The target is an HPr family phosphocarrier protein from an Oscillospiraceae bacterium.

Target sequence: MICNNKYLYKIELVTAADVLEFVRIATKCGYPVTLVNGNRRLNAKSILGVSMARAAWDEMYVETDFNCYFEFEKFIR

Starting minibinder sequence: MDDFDKIVEYGSNYLKRNGDDDGLELFDEFVRSTSDEEILEVFLLAFSENDEDEKKVKALIESVKKLF

Co-folded model of the target and the binder:
Amino acid sequence: MICNNKYLYKIELVTAADVLEFVRIATKCGYPVTLVNGNRRLNAKSILGVSMARAAWDEMYVETDFNCYFEFEKFIR
Amino acid sequence: MDDFDKIVEYGSNYLKRNGDDDGLELFDEFVRSTSDEEILEVFLLAFSENDEDEKKVKALIESVKKLF
């Protein structure tokens, strides 16, 4: 059976410092962290990818297999 | 290959080394649809580390950015 237990939180990265801290937090996670905009996906552990998403996307979500609410709480909107 | 093309190639290789195939596809779209100046700003944010290769790329980016 395909398990659909993904956690999805809408986030906002307002400043360049937010990008740096977001990637730092994501990199410390022992599980995959994905940044999502509709059907577009990128690795949230990639500083270039997240910087590009902040510049290019009008909204974004963090998607994980484990509840990451407290890790990313400051960016969740 | 001009200096801007070298910067873009560095970004593509960075994403490949990090195994971000979805990010690489998005990167190709981003480069096609975004002004060169904004692309350089994104790179400056991403590459601020102490690694010699990143320092060289950052210096190249700063030089190219001054032309805009």

All structures and binding effects described here are computed estimates, and none has been tested at the bench.

The first round made the mutation p.Phe30Tyr in the binder's second helix, and it was predicted to be tolerated, ranking about level with the starting design. Phe30 had rested against the target's Met52, Ala55 and Ala56, a small nonpolar patch on a helix. Tyrosine kept Met52 and Ala56 but lost Ala55, while binder Asp20 picked up a contact with target Leu42. Tyrosine is phenylalanine with a hydroxyl added, so the shared ring probably did much the same job. The starting design remained the parent, the best design so far and the one on which the next mutation was made.

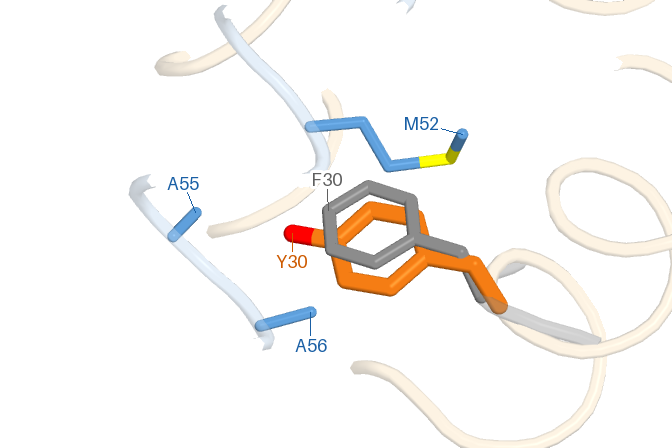
The binder mutation p.Phe30Tyr beside target Met52, Ala55 and Ala56, with the old side chain in gray, the new one in orange and the target's residues in blue. Dashes in these pictures mark polar contacts in a single prediction; some don't hold up in repeat predictions, and the text doesn't count them.

Round two introduced p.Leu45Thr in the third helix, and the modelled interface improved. Leucine had reached the target's Ala16, Val19, Leu20 and Ser51, and the shorter threonine held on to all but Leu20. The contacts alone do not explain the gain. One possibility is that threonine, with a methyl and a hydroxyl, was a more comfortable fit where nonpolar side chains meet a serine, although no new hydrogen bond appeared. This design became the parent.

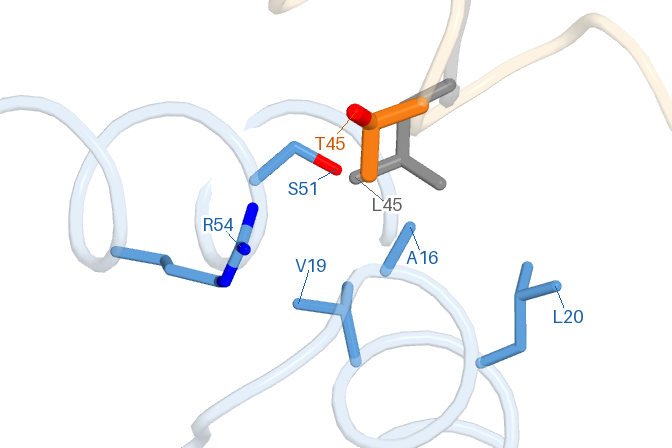
The mutation p.Leu45Thr with target Ala16, Val19, Leu20, Ser51 and Arg54.

Next came p.Glu49Phe, in the loop after the third helix, which ranked lower than the parent. Glutamate had touched target Leu20, and phenylalanine did the same without finding another partner. Elsewhere, binder Leu26 gained a contact with target Met52. An aromatic ring next to a leucine looks reasonable, and the contacts give no clear cause for the decline. A loop at the rim of the site may simply be better served by a flexible, charged side chain that is at home in water. Glu49 stayed.

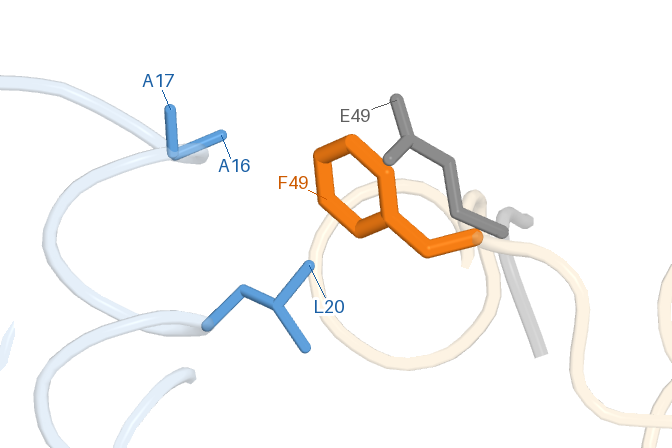
The mutation p.Glu49Phe near target Ala16, Ala17 and Leu20.

In round four, p.Thr34Ser was predicted to be advantageous. This position lies in the loop between the binder's second and third helices, and neither residue made lasting contact with the target. The one addition at the interface was a contact between binder Leu26 and target Leu42. Removing a methyl group might have let the helices settle a little differently, but any such effect was indirect and its mechanism is uncertain. Ser34 joined Thr45 in the new parent.

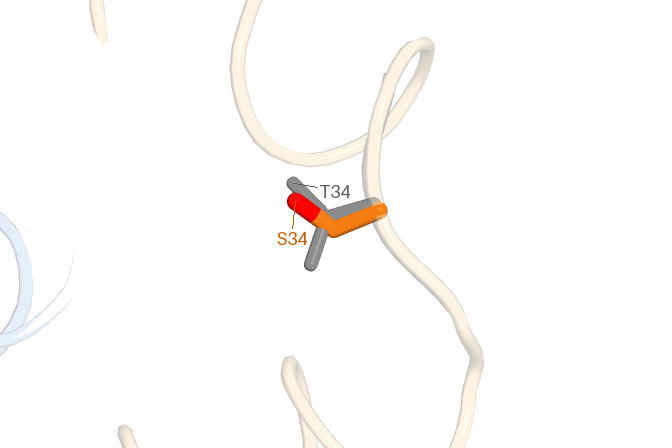
The mutation p.Thr34Ser, with no target residue near enough to be drawn.

Round five brought p.Leu15Phe to the first helix, a mutation expected to enhance affinity substantially. Leucine had contacted only target Leu48, whereas phenylalanine covered both Leu48 and Gly49. Glycine has no side chain, so it leaves a stretch of helix backbone open, and a flat ring is a plausible way to cover it. The gain came despite several losses: binder Asp20 gave up its packing against target Asn43 and its hydrogen bond to that residue's backbone, and binder Leu26 parted from target Trp57. The fit around Leu48 and Gly49 apparently mattered more than those contacts. Phe15 was carried forward, making a parent with three mutations.

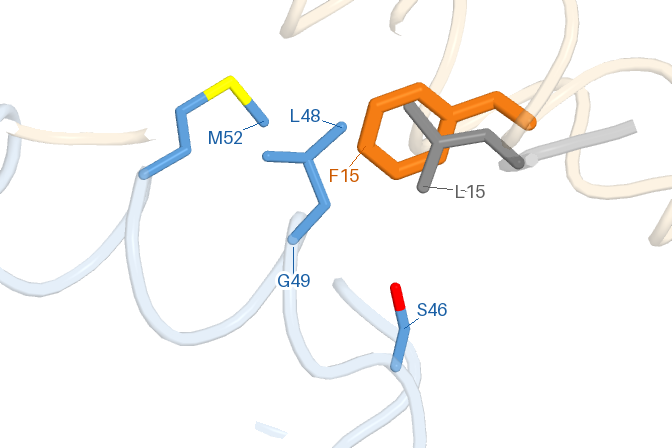
The mutation p.Leu15Phe with target Ser46, Leu48, Gly49 and Met52.

The modelled interface was essentially unchanged by p.Ile39Val in round six. Although this position belongs to the third helix, neither isoleucine nor valine engaged the target consistently. Both are nonpolar and branched close to the backbone, and they differ by a single carbon, so there was probably little for the interface to notice. The parent kept Ile39.

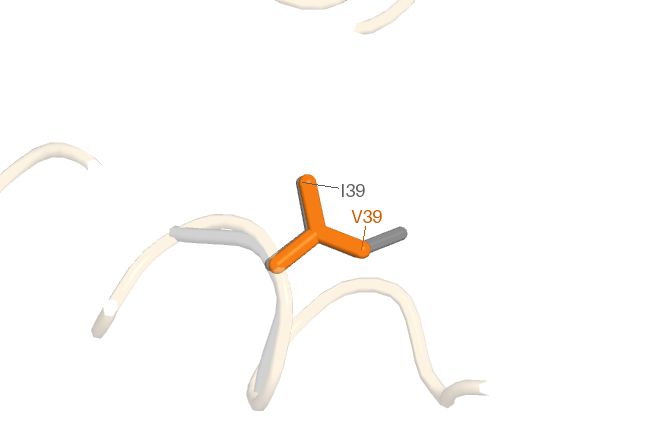
The mutation p.Ile39Val, which has no target residue close enough to show.

Round seven tested p.Asn50Phe, and it too ranked about the same as the parent. The loop asparagine had no persistent partner on the target, and the much larger phenylalanine found none either. Extra hydrophobic surface is unlikely to help binding unless it has something to lie against. The mutation was not kept.

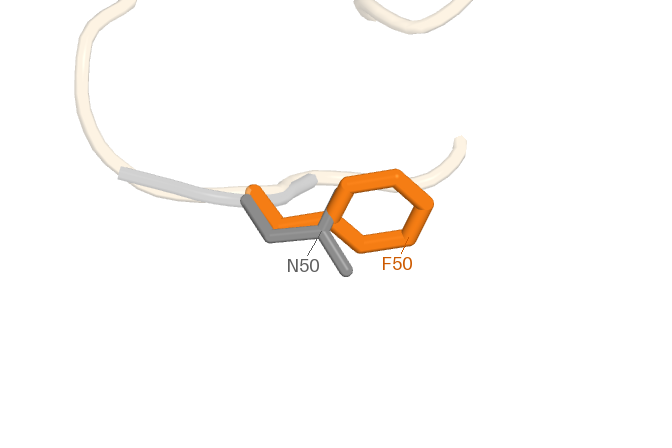
The mutation p.Asn50Phe, with no target residue within drawing range.

With p.Gly11Ser in the first helix, round eight produced a design whose predicted affinity was much like the parent's. Glycine had only grazed target Leu48, and serine did no more. Binder Phe43 lost its own contact with Leu48 in this model, at no evident cost. There seemed to be room for a small side chain at position 11 but no reward for adding this one, and the parent retained glycine.

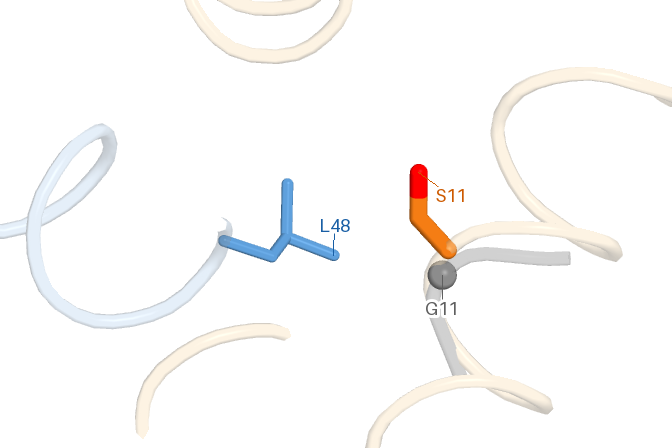
The mutation p.Gly11Ser next to target Leu48.

In round nine, p.Phe43Trp was predicted to be severely damaging. Phe43, in the third helix, had been one of several binder residues gathered around target Leu48, and tryptophan made no stable contact with the target at all. The previous round had lost the same contact without a penalty, so that loss is unlikely to be the whole explanation. More probably the larger double ring did not fit the available space and disturbed its neighbours. Phe43 was retained.

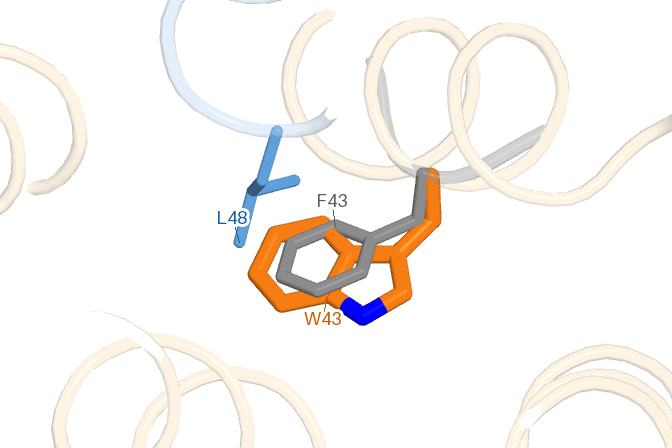
The mutation p.Phe43Trp next to target Leu48.

One position earlier in that helix, p.Val42Tyr ranked far lower than the parent in round ten. Valine had nestled against the target's Ser51 and Met52, with a backbone hydrogen bond to Ser51. With tyrosine, the binder could no longer be placed reliably on the target, so there were no trustworthy new contacts to compare. A backbone hydrogen bond requires a close approach, and a long aromatic side chain may well have held the two helices apart. The mutation was discarded.

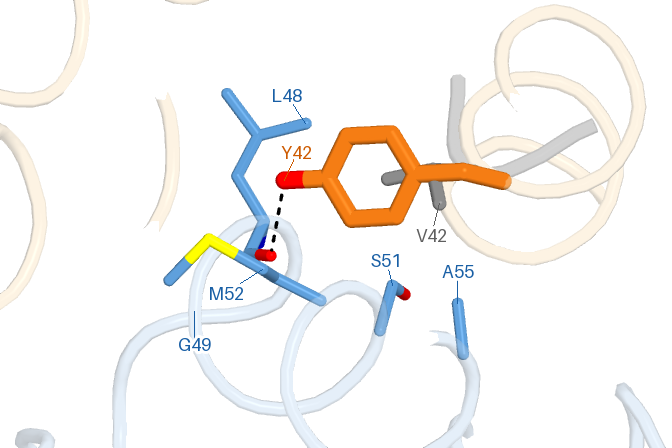
The mutation p.Val42Tyr with target Leu48, Gly49, Ser51, Met52 and Ala55.

Round eleven returned to p.Phe30Tyr, now on the parent carrying Phe15, Ser34 and Thr45, and again it was predicted to be tolerated. This time tyrosine preserved all of phenylalanine's contacts, with target Met52, Ala55 and Ala56. The same result in two backgrounds suggests that this patch accepts either ring and has no particular use for the hydroxyl. Phe30 remained in the parent.

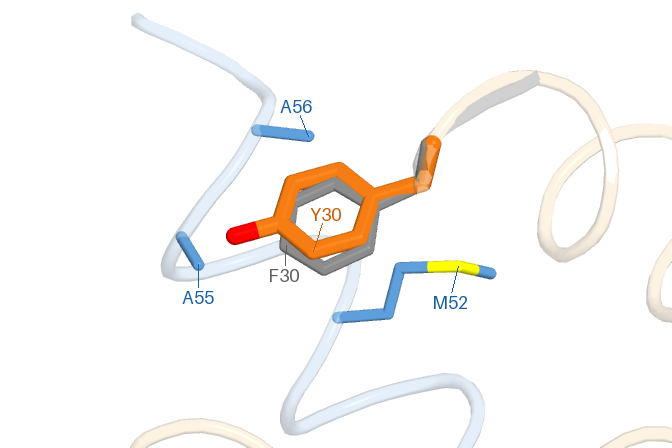
The mutation p.Phe30Tyr in the updated binder, beside target Met52, Ala55 and Ala56.

The modelled interface deteriorated sharply with p.Phe43Arg in round twelve. Where phenylalanine had lain against target Leu48, arginine left the complex without a dependable binding arrangement. A leucine side chain offers nothing to compensate for burying a positive charge. Together with the tryptophan result, this suggests that position 43 is sensitive to both shape and chemistry, with phenylalanine the best fit of the three. The parent was unchanged.

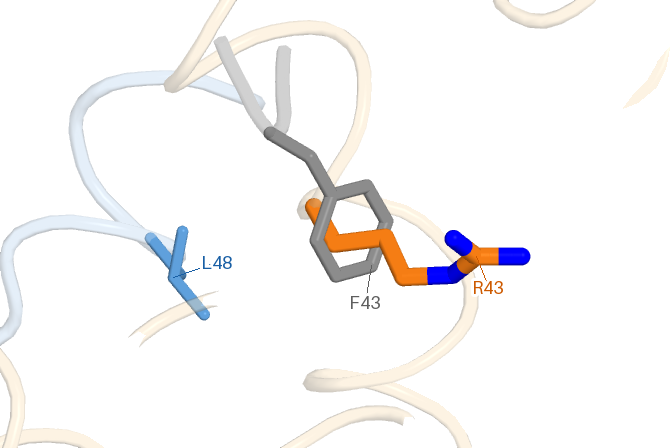
The mutation p.Phe43Arg next to target Leu48.

Round thirteen made p.Phe15Ser, which was expected to reduce affinity greatly. The ring had spanned target Leu48 and Gly49, but the small, polar serine only brushed Leu48. Other contacts shifted too. Binder Phe30 lost target Ala55, and binder Val42 lost its backbone hydrogen bond to target Ser51. In exchange, binder Phe27 reached target Leu48 and binder Asn18 formed a backbone hydrogen bond with target Asn43. These gains did not make up the difference, which is consistent with the ring at position 15 helping to seat the whole binder. Phe15 stayed.

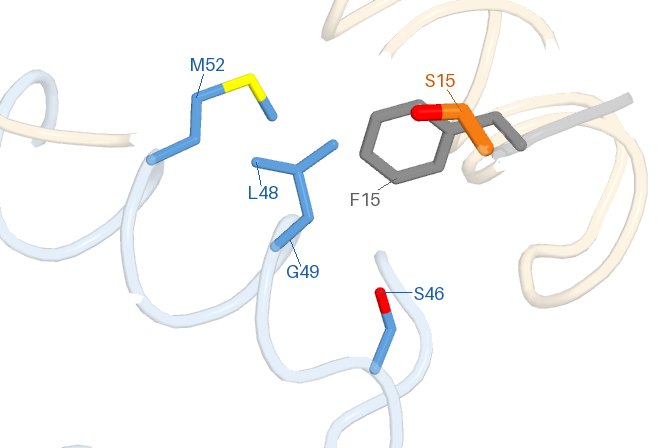
The mutation p.Phe15Ser with target Ser46, Leu48, Gly49 and Met52.

Next door, p.Tyr14Ala left the ranking about where it was in round fourteen. Tyrosine had leaned on the target's Ile47 and Leu48 and formed a hydrogen bond to the backbone of Ile47, while alanine maintained none of these interactions. The contacts do not explain why so much could be removed so cheaply. Perhaps they were exposed enough for water to replace them at little cost. A residue can look well connected in a model and still contribute little to predicted binding. With no improvement to adopt, the parent kept Tyr14.

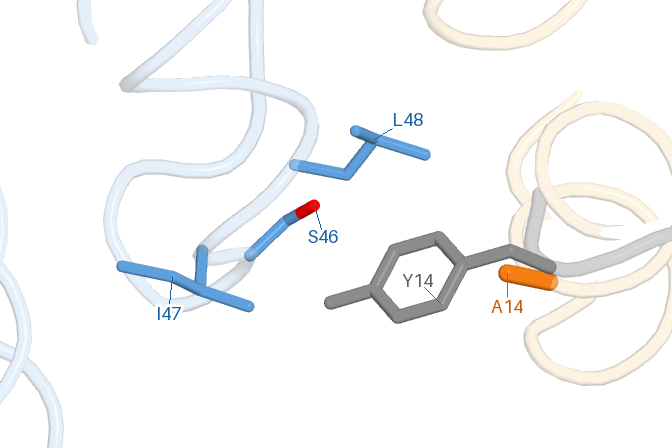
The mutation p.Tyr14Ala with target Ser46, Ile47 and Leu48.

Round fifteen placed p.Leu26Trp in the second helix, and the design ranked far lower. Leucine had contacted Arg40 and Leu42 on a strand of the target. Tryptophan kept both and extended to the target's Met52, Ala56 and Trp57, so the broader contact by itself gives no hint of the result. The bulky ring may have been crowded between the target's strand and helix, touching many residues without fitting them well. Leu26 was kept.

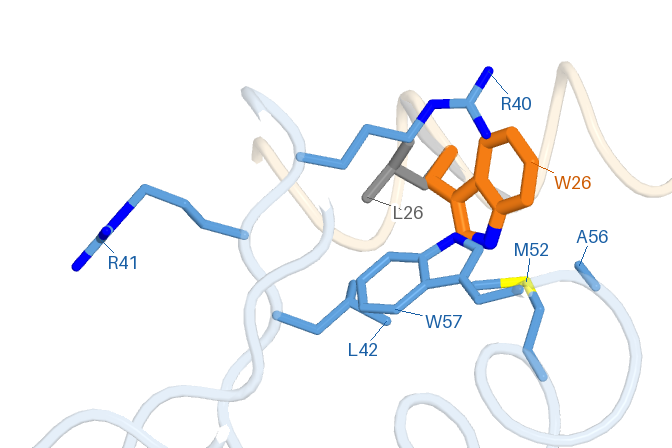
The mutation p.Leu26Trp among target Arg40, Arg41, Leu42, Met52, Ala56 and Trp57.

In round sixteen, p.Phe15Ile was predicted to be strongly damaging. Isoleucine still met target Leu48 but did not reach Gly49. Binder Phe30 also lost target Ala55, and binder Tyr14 lost its hydrogen bond to the backbone of target Ile47, though the alanine result suggests that this bond mattered little. Hydrophobicity alone was evidently not enough at position 15. Leucine, isoleucine and serine all missed Gly49 and all ranked far below phenylalanine, which points to the reach and flat shape of the ring. The parent was retained.

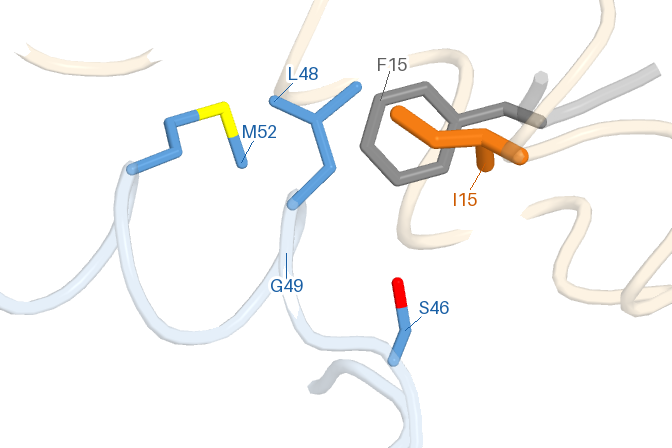
The mutation p.Phe15Ile with target Ser46, Leu48, Gly49 and Met52.

The best design overall combined p.Leu15Phe, p.Thr34Ser and p.Leu45Thr. It ranked far higher than the starting design, and its interface was predicted with confidence.

Final minibinder sequence: MDDFDKIVEYGSNYFKRNGDDDGLELFDEFVRSSSDEEILEVFLTAFSENDEDEKKVKALIESVKKLF

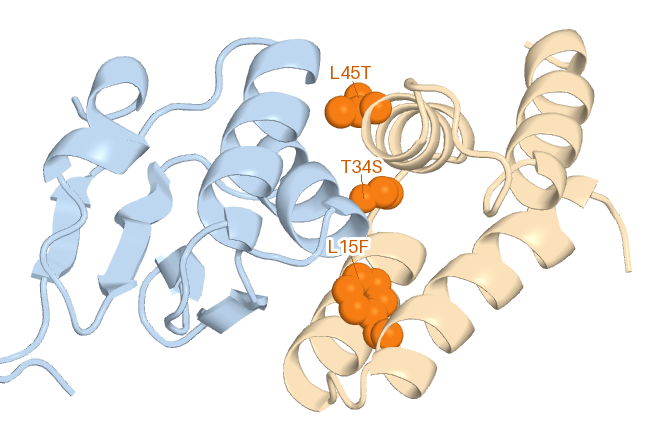
The whole final complex, with the target in pale blue, the binder in pale orange and the side chains that differ from the start as orange spheres.

The predictions favor a binder that wraps the target's helical stretch from Ile47 to Ala56 in well-fitted, mostly nonpolar side chains. Target Leu48 is the hub, met by binder Phe15, Phe43 and Ala46, with Tyr14 a dispensable extra. Position 15 does best with a flat aromatic ring that also covers target Gly49, and position 43 with phenylalanine. Target Met52 is met by binder Phe27, Phe30 and Val42. Position 30 accepts phenylalanine or tyrosine, while position 42 appears to need a compact residue that lets the backbone approach target Ser51.

Around that core, the models prefer threonine to leucine at binder position 45, facing target Ala16, Val19 and Ser51. They also favor leucine at 26 against target Arg40 and Leu42, glutamate at 49 beside target Leu20, and serine in the loop at 34, away from the target. They argue against oversized rings at binder positions 26, 42 and 43, a positive charge at 43, a small or aliphatic residue at 15, and phenylalanine at 49. Across this site, predicted binding depends more on how well each side chain fits than on how many target residues it touches.